# Designing a minibinder around a phenylalanine of a Planctomycetaceae protein

A phenylalanine on a β-strand offers its aromatic ring to the binder, in a site that also holds three arginines and a small patch of leucine and alanine. The target is a carboxypeptidase regulatory-like domain-containing protein from a Planctomycetaceae bacterium, and the sequence shown may be one domain of it.

Target sequence: MANSKTRYCSHTGLALAALAMLFAQGCHKSEVQLGAVQGEVTLDGQPLADATVRFIPTAGGRTAFGRTDTKGHYKMLYSASASGALVGSMRVEITTGDPDAPTPTEKVPAKYNVSSELTAEVGSKSNVLDFPLTSK

Starting 85-residue minibinder: MFKIRFDKENFPDIDFSFADIQLVDEDANVSKWVRLYPGEEAYVPVSKEIDPEDDLANVRFFDENGKQLGEIGPYPVSKVGDVNQ

Computed backbone of the complex, before any changes:
């Protein structure tokens, strides 16, 4: 890790160089461990299109966002500039519905969103995570 | 409410007349879709504060006849428009 001679923040992680630069304390940007995530969502065996997929890290941190296409396929985005989700354990929520619709249009039972029982583990490499949901 | 002024100049390759925007906050909650006209301001109801650099916006572009030209995004919120308060 390149050392900073100037402390612009509350700390600069001056440490042995090249140690993967992963644990030095200092005034440097926060680094997150992300894994790429994609997969398929079905409801009763049929592709579930236009569903919002949320990966909520159980250890805390930013929730990743995904939306399924017409074939039920999704890819997760961590932020505007980064794909994937935080490495670790996730509580997963899947919702559908058009918030502009005059009546509620949620197709997915509460056990997959507001009271979600879905979980996933995100590894540091590519993750293919499928969610075969049932309406019962 | 999140106030945003649409900046058509950030999308020079798309020949659209108006757009709809949906914001995505840090918890990946999605807002309702709100219509944006170039050069005009709109207010988007949101449940959490939006970070213009880290949070996302989905955009639907429409021609003058209301035909959807596509859904492009997600974009950084700050790319869609001016978010000065």
């Amino acid at each position: 890790m390149a050392n900073s001679k100037t402390r612009y923040c509350s700390h600069t992680g001056l440490a042995l160089a090249a140690l993967a630069m992963l644990f030095a304390q200092g005034c440097h940007k926060s680094e997150v461990q992300l894994g790429a995530v994609q997969g398929e969502v079905t409801l009763d065996g049929q592709p579930l299109a236009d569903a919002t997929v949320r990966f909520i890290p159980t250890a805390g941190g930013r929730t990743a966002f995904g939306r399924t296409d017409t074939k039920g396929h999704y890819k997760m985005l961590y932020s505007a500039s980064a794909s994937g989700a935080l490495v670790g354990s996730m509580r997963v929520e899947i919702t559908t519905g058009d918030p502009d619709a005059p009546t509620p249009t949620e197709k997915v039972p509460a056990k997959y969103n507001v009271s979600s029982e879905l979980t996933a583990e995100v590894g540091s490499k590519s993750n293919v995570l499928d969610f075969p949901l049932t309406s019962k | 409410m999140f106030k945003i002024r649409f900046d058509k100049e950030n999308f020079p390759d798309i020949d659209f007349s108006f757009a709809d925007i949906q914001l995505v906050d840090e918890d990946a909650n999605v807002s309702k879709w709100v219509r944006l006209y170039p050069g005009e301001e709109a207010y988007v109801p949101v449940s959490k504060e939006i970070d213009p650099e880290d949070d996302l916006a989905n955009v639907r572009f429409f021609d003058e006849n209301g035909k959807q030209l596509g859904e492009i995004g997600p974009y950084p919120v700050s790319k869609v428009g001016d978010v000065n308060q």

All structures and outcomes here are predictions, with no affinity measurements behind them.

In the starting model, binder Val24 and Ala28 rest against that ring, target Phe65. Binder Asp55 and Glu71 form salt bridges with target Arg62 and Arg67, respectively, while binder Leu56, Pro74 and Pro76 cover target Leu77 and Ala80. Mutations always refer to the binder, and each mutant is made from, and compared with, the running best.

## The surroundings of target Phe65

The p.Gln22Leu mutant is strongly disfavored by the calculation. Gln22, on the binder's second strand, only grazes target Arg67 and Pro99, yet with leucine the complex cannot be placed reliably. Such light contacts explain little, although an amide can accept a hydrogen bond from arginine and leucine cannot.

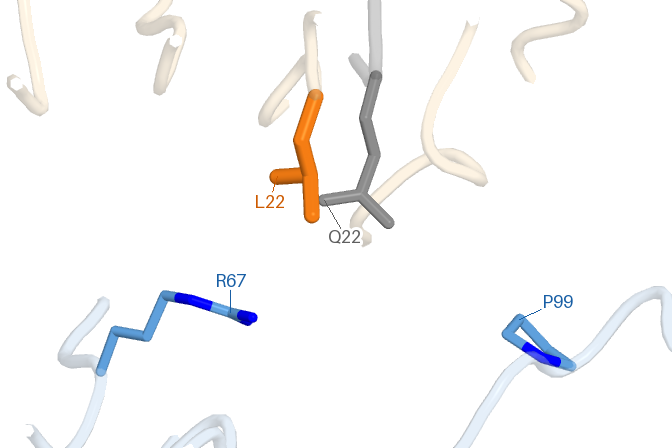
Close-up of p.Gln22Leu with target Arg67 and Pro99, showing the old side chain in gray, the new one in orange and target residues in blue. Here and below, any dashes link polar atoms that lie close in one sampled model; the text counts only contacts that most of the models share.

With p.Ala28Ser, the modelled interaction gets much weaker. The binder's loop alanine nestles against target Arg54, Thr63 and Phe65, whereas the serine mutant finds no dependable binding position. The added hydroxyl may be too bulky for this niche, or costly to remove from water.

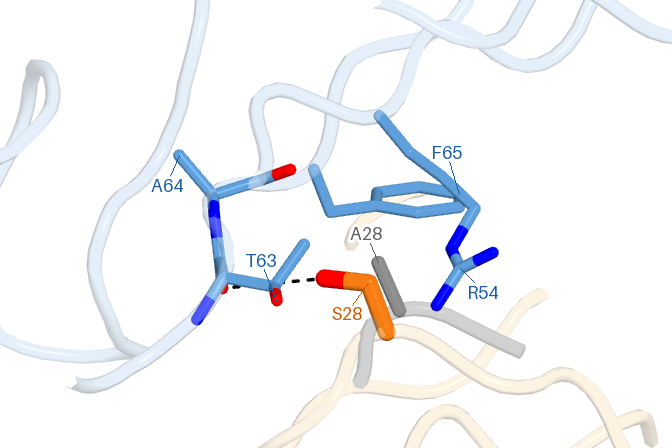
The p.Ala28Ser mutation beside target Arg54, Thr63, Ala64 and Phe65.

The p.Glu26Ile/p.Asn58Gln mutant is about as likely to bind as the running best, by the model. Binder loop residue 26 trades a main-chain hydrogen bond with target Thr63 for packing against target Arg62. On strand 5, Gln58 reaches target Phe65, which asparagine only brushes. Hydrogen bonds also appear from binder Gln22 to target Arg67 and from binder Asn29 to target Arg54, but there is no net gain, and the pair is not kept.

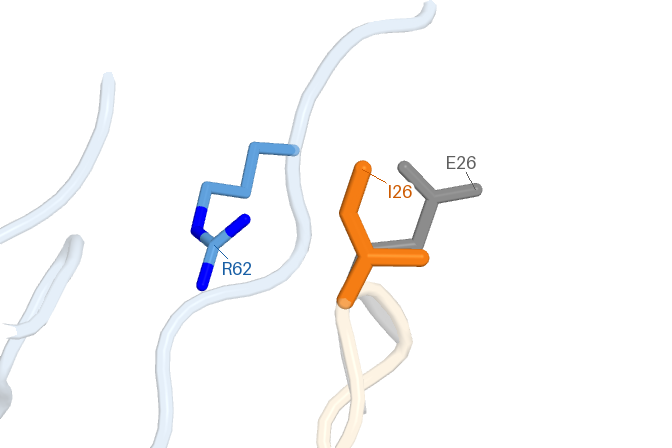
The p.Glu26Ile mutation with target Arg62.

The p.Ala28Gly mutation is expected to hurt binding. Glycine removes the methyl group that meets target Arg54, Thr63 and Phe65, and the binder's placement becomes uncertain. It may also loosen the loop. Together with the serine result, this suggests a niche fitted closely to alanine.

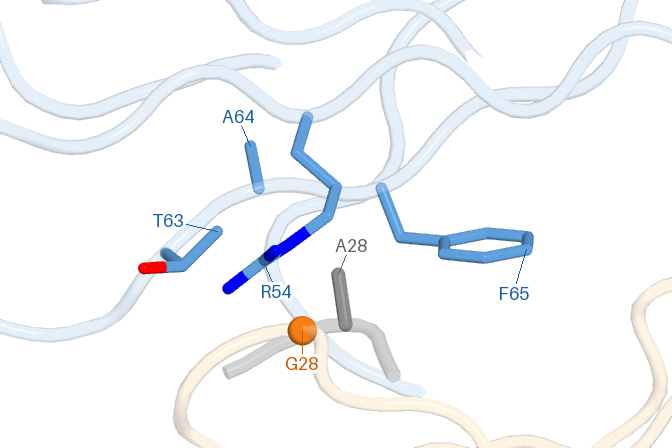
The p.Ala28Gly mutation beside target Arg54, Thr63, Ala64 and Phe65.

## The target's arginines and its Leu77 patch

The p.Glu53Lys/p.Asp55Glu mutant is far less likely to bind, by the model. In the running best, binder Glu53 lies just within reach of target Ala80, and Asp55, in the same loop, pairs with target Arg62. The mutant has no reliable docked structure. A longer acid could misalign the salt bridge, or lysine could be unwelcome near an arginine-rich surface; the two effects cannot be separated.

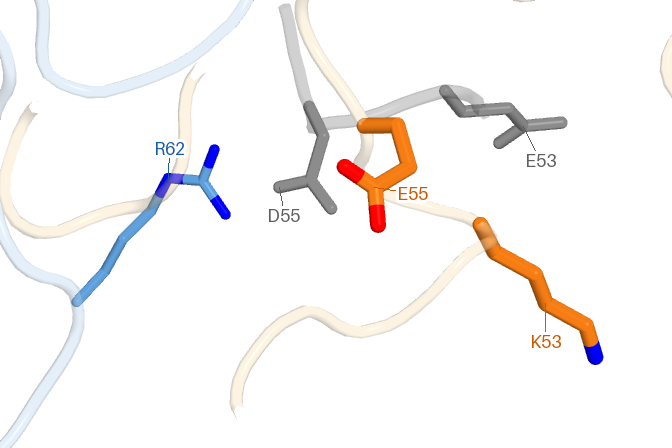
The p.Glu53Lys/p.Asp55Glu mutant laid onto the earlier design's pose, with target Arg62.

The calculation heavily disfavors p.Lys32Ala/p.Glu71Phe. Binder loop residue Lys32 skims target Pro99 and Asp100, while Glu71, on strand 6, forms a salt bridge with target Arg67. After mutation, the model settles on no clear arrangement. Both charges are gone and a large hydrophobic ring is added, so the cause remains open.

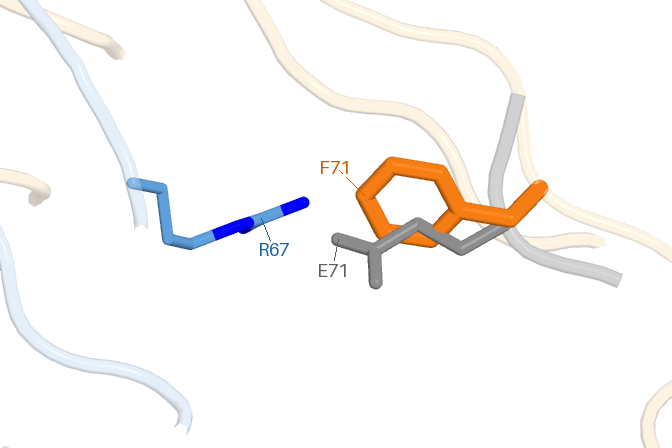
The p.Glu71Phe mutation with target Arg67, the mutant laid onto the earlier design's pose.

For p.Lys32Ile/p.Leu56Val, the modelled interaction is essentially unchanged. Binder Ile32 leans on target Asp100 more than lysine does, and Val56, on strand 5, keeps leucine's contacts with target Leu77 and Ala80. Binder Gln22 again gains a hydrogen bond to target Arg67. The patch seems to accept a shorter branched side chain, at least in this pairing, but neither mutation is carried forward.

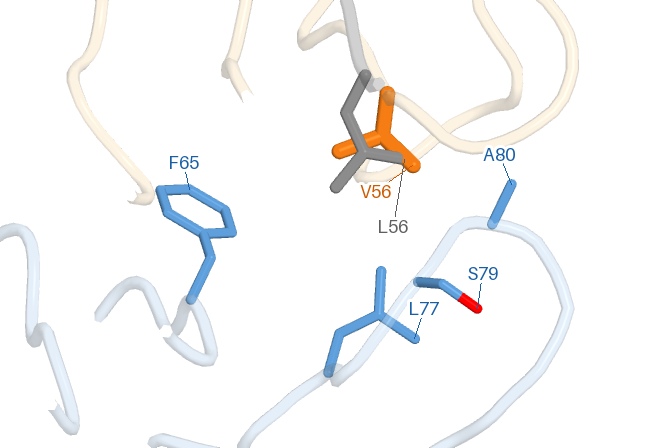
The p.Leu56Val mutation with target Phe65, Leu77, Ser79 and Ala80.

The p.Asp27Asn mutation is expected neither to help nor to hurt. This binder loop residue hydrogen-bonds to target Arg54 through its main chain, and asparagine does the same, which probably explains why the charge is dispensable. Binder Asn29 gains a hydrogen bond to target Arg54 and Lys32 moves against target Asp100, without overall benefit. The starting design remains the running best.

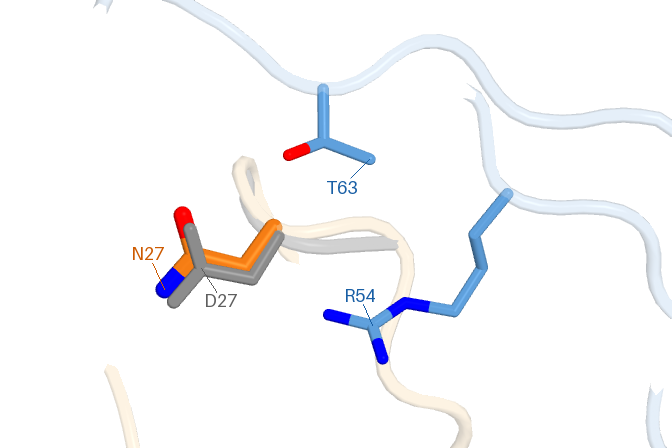
The p.Asp27Asn mutation with target Arg54 and Thr63.

## The binder loop facing target Thr52 and Arg54

With p.Val30Glu, the modelled interaction gets stronger. The binder's valine makes only glancing contact with target Thr52 and Phe65. Glutamate lies against both, hydrogen-bonds to Thr52 and forms a salt bridge with target Arg67. Its methylenes appear to suit the ring while its carboxylate reaches polar partners beyond.

Binder Gln22 also bonds to target Arg67 and Lys32 meets target Asp100, but these contacts arise in neutral mutants too, so Glu30's own contacts are the likelier explanation. This mutant becomes the running best.

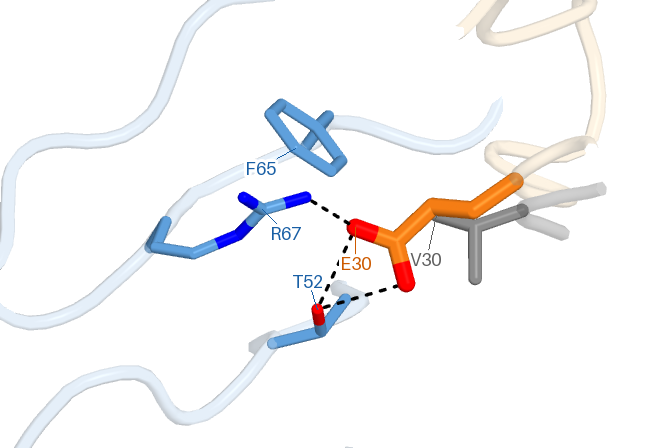
The p.Val30Glu mutation with target Thr52, Phe65 and Arg67.

The p.Asn29Val/p.Glu30Met mutant is much less likely to bind, by the model. Binder Asn29 has only a faint contact with target Arg54, whereas Glu30 engages target Thr52, Phe65 and Arg67. No trustworthy complex emerges for the mutant. Methionine offers length but no charge, so losing the salt bridge is a plausible cause, though valine may also disturb the loop.

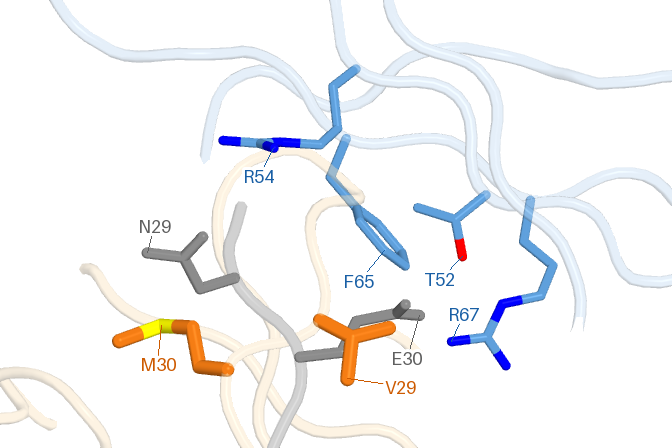
The p.Asn29Val/p.Glu30Met mutant laid onto the earlier design's pose, with target Thr52, Arg54, Phe65 and Arg67.

The p.Asp27Pro mutation is expected to hurt badly. Binder Asp27 holds target Arg54 by a main-chain hydrogen bond, and with proline the docking becomes unreliable. Unlike asparagine, proline restricts the backbone and lacks an amide hydrogen, so it probably disrupts the loop geometry that presents this bond and the neighboring Ala28.

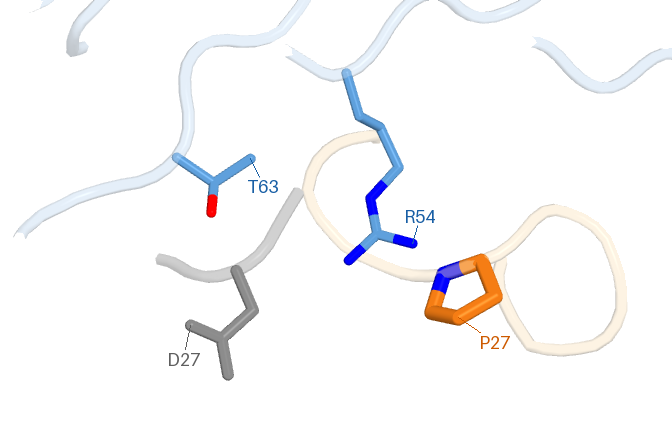
The p.Asp27Pro mutant laid onto the earlier design's pose, with target Arg54 and Thr63.

## Target Phe65, Arg67 and the Arg62 loop

The p.Asn58Tyr mutant is favored by the calculation. From the binder's fifth strand, asparagine scarcely reaches target Phe65 and Arg67, but tyrosine sits against both. An aromatic ring suits a phenyl group and a flat, positive guanidinium alike, and it may supply surface that the earlier glutamine lacks.

Binder Glu71 loses its salt bridge to target Arg67, along with a close approach to the like-charged target Asp50. That bridge is therefore not essential in this background. Tyr58 joins Glu30 in the running best.

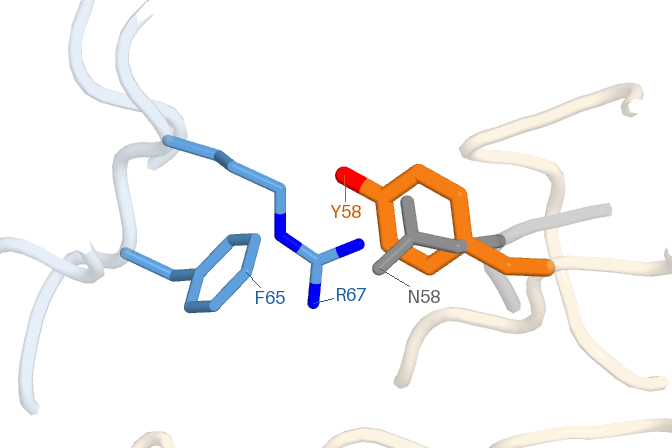
The p.Asn58Tyr mutation with target Phe65 and Arg67.

The p.Glu26Tyr/p.Asp54Glu mutant is more likely to bind, by the model. In the running best, binder Glu26 touches target Arg62 and shares a main-chain hydrogen bond with target Thr63. Tyrosine retains both, extends over target Gly61 and adds a hydrogen bond to the backbone of Arg62.

In another binder loop, Glu54 preserves aspartate's main-chain bonds to target Arg62 and Ala80 and its contact with target Ser79. It adds hydrogen bonds to target Ser79 and Ser81, presumably through its longer reach. Either mutation could account for the gain, and both are carried forward.

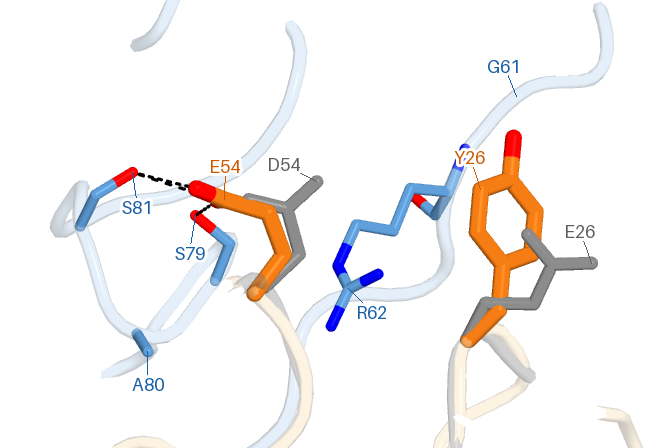
The p.Glu26Tyr/p.Asp54Glu mutations with target Gly61, Arg62, Ser79, Ala80 and Ser81, the old binder laid onto the new pose.

## The rim and outlying positions

The calculation is indifferent to p.Pro12Ile/p.Asp13Asn. Neither binder loop position makes lasting contact with the target, before or after mutation, which fits the absence of an effect. The running best stays as it is.

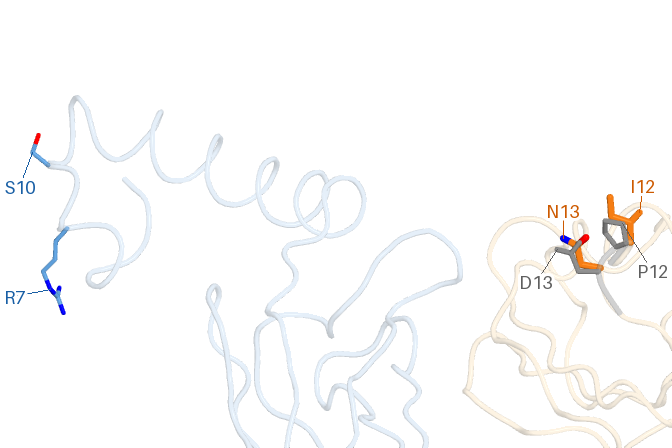
The p.Pro12Ile/p.Asp13Asn mutations with target Arg7 and Ser10.

With p.Tyr26Glu/p.Gly73Ser, the modelled interaction gets weaker. Returning binder residue 26 to glutamate gives up tyrosine's packing and hydrogen bonds along target Gly61 to Thr63, leaving only marginal contact with Arg62 and Thr63. The binder shifts: its Glu30 gains a salt bridge with target Arg54, and its Leu56 loses contact with target Phe65. Binder loop residue 73 stays clear of the target in both forms. This points to the value of Tyr26, although replacing a glycine could itself alter the backbone.

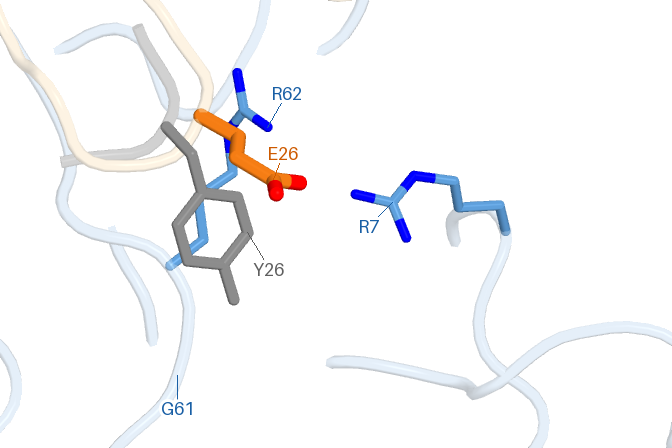
The p.Tyr26Glu mutation with target Arg7, Gly61 and Arg62.

The p.Ile72Asp mutation leaves the modelled interaction much as it is. This position on the binder's sixth strand has no persistent target partner as either residue, so the new charge apparently has nothing to engage. It is not retained.

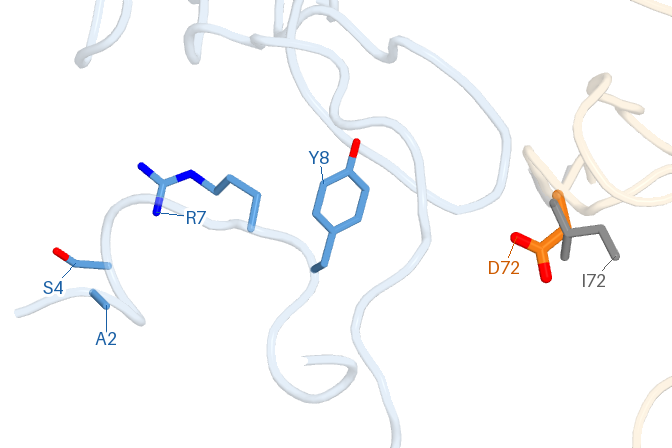
The p.Ile72Asp mutation with target Ala2, Ser4, Arg7 and Tyr8.

## The complete interface

The best design overall is p.Glu26Tyr/p.Val30Glu/p.Asp54Glu/p.Asn58Tyr. The calculation strongly favors it over the start and predicts its interface with confidence.

Final sequence: MFKIRFDKENFPDIDFSFADIQLVDYDANESKWVRLYPGEEAYVPVSKEIDPEEDLAYVRFFDENGKQLGEIGPYPVSKVGDVNQ

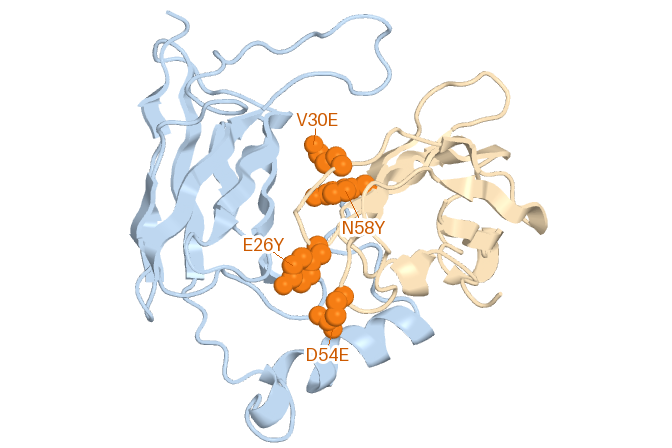
The whole final complex, with the target in pale blue, the binder in pale orange and side chains that differ from the start as orange spheres.

The predictions favor a binder that surrounds target Phe65, here with Val24, Ala28, Glu30, Leu56 and Tyr58. Binder position 28 prefers alanine, and position 58 benefits from an aromatic ring spanning target Phe65 and Arg67. A long acidic side chain at binder position 30 links target Thr52 and Arg67, with the amide of Gln22 also bonding to that arginine.

Along the target's loops, the model favors binder Tyr26 against Gly61 to Thr63 together with Glu54 at Ser79 and Ser81. Binder Asp55 supplies the countercharge for target Arg62, while a branched hydrophobic residue at position 56 joins Pro74 and Pro76 over target Leu77 and Ala80. Main-chain bonds from binder residues 27 and 33 hold target Arg54 and Asp100, respectively.

The predictions argue against leucine at binder position 22, proline at 27, and serine or glycine at 28. They also disfavor replacing or lengthening the binder's arginine-facing acids, although that evidence comes only from paired mutations. The substitutions tried at positions 12, 13 and 72, away from the interface, offer no predicted gain.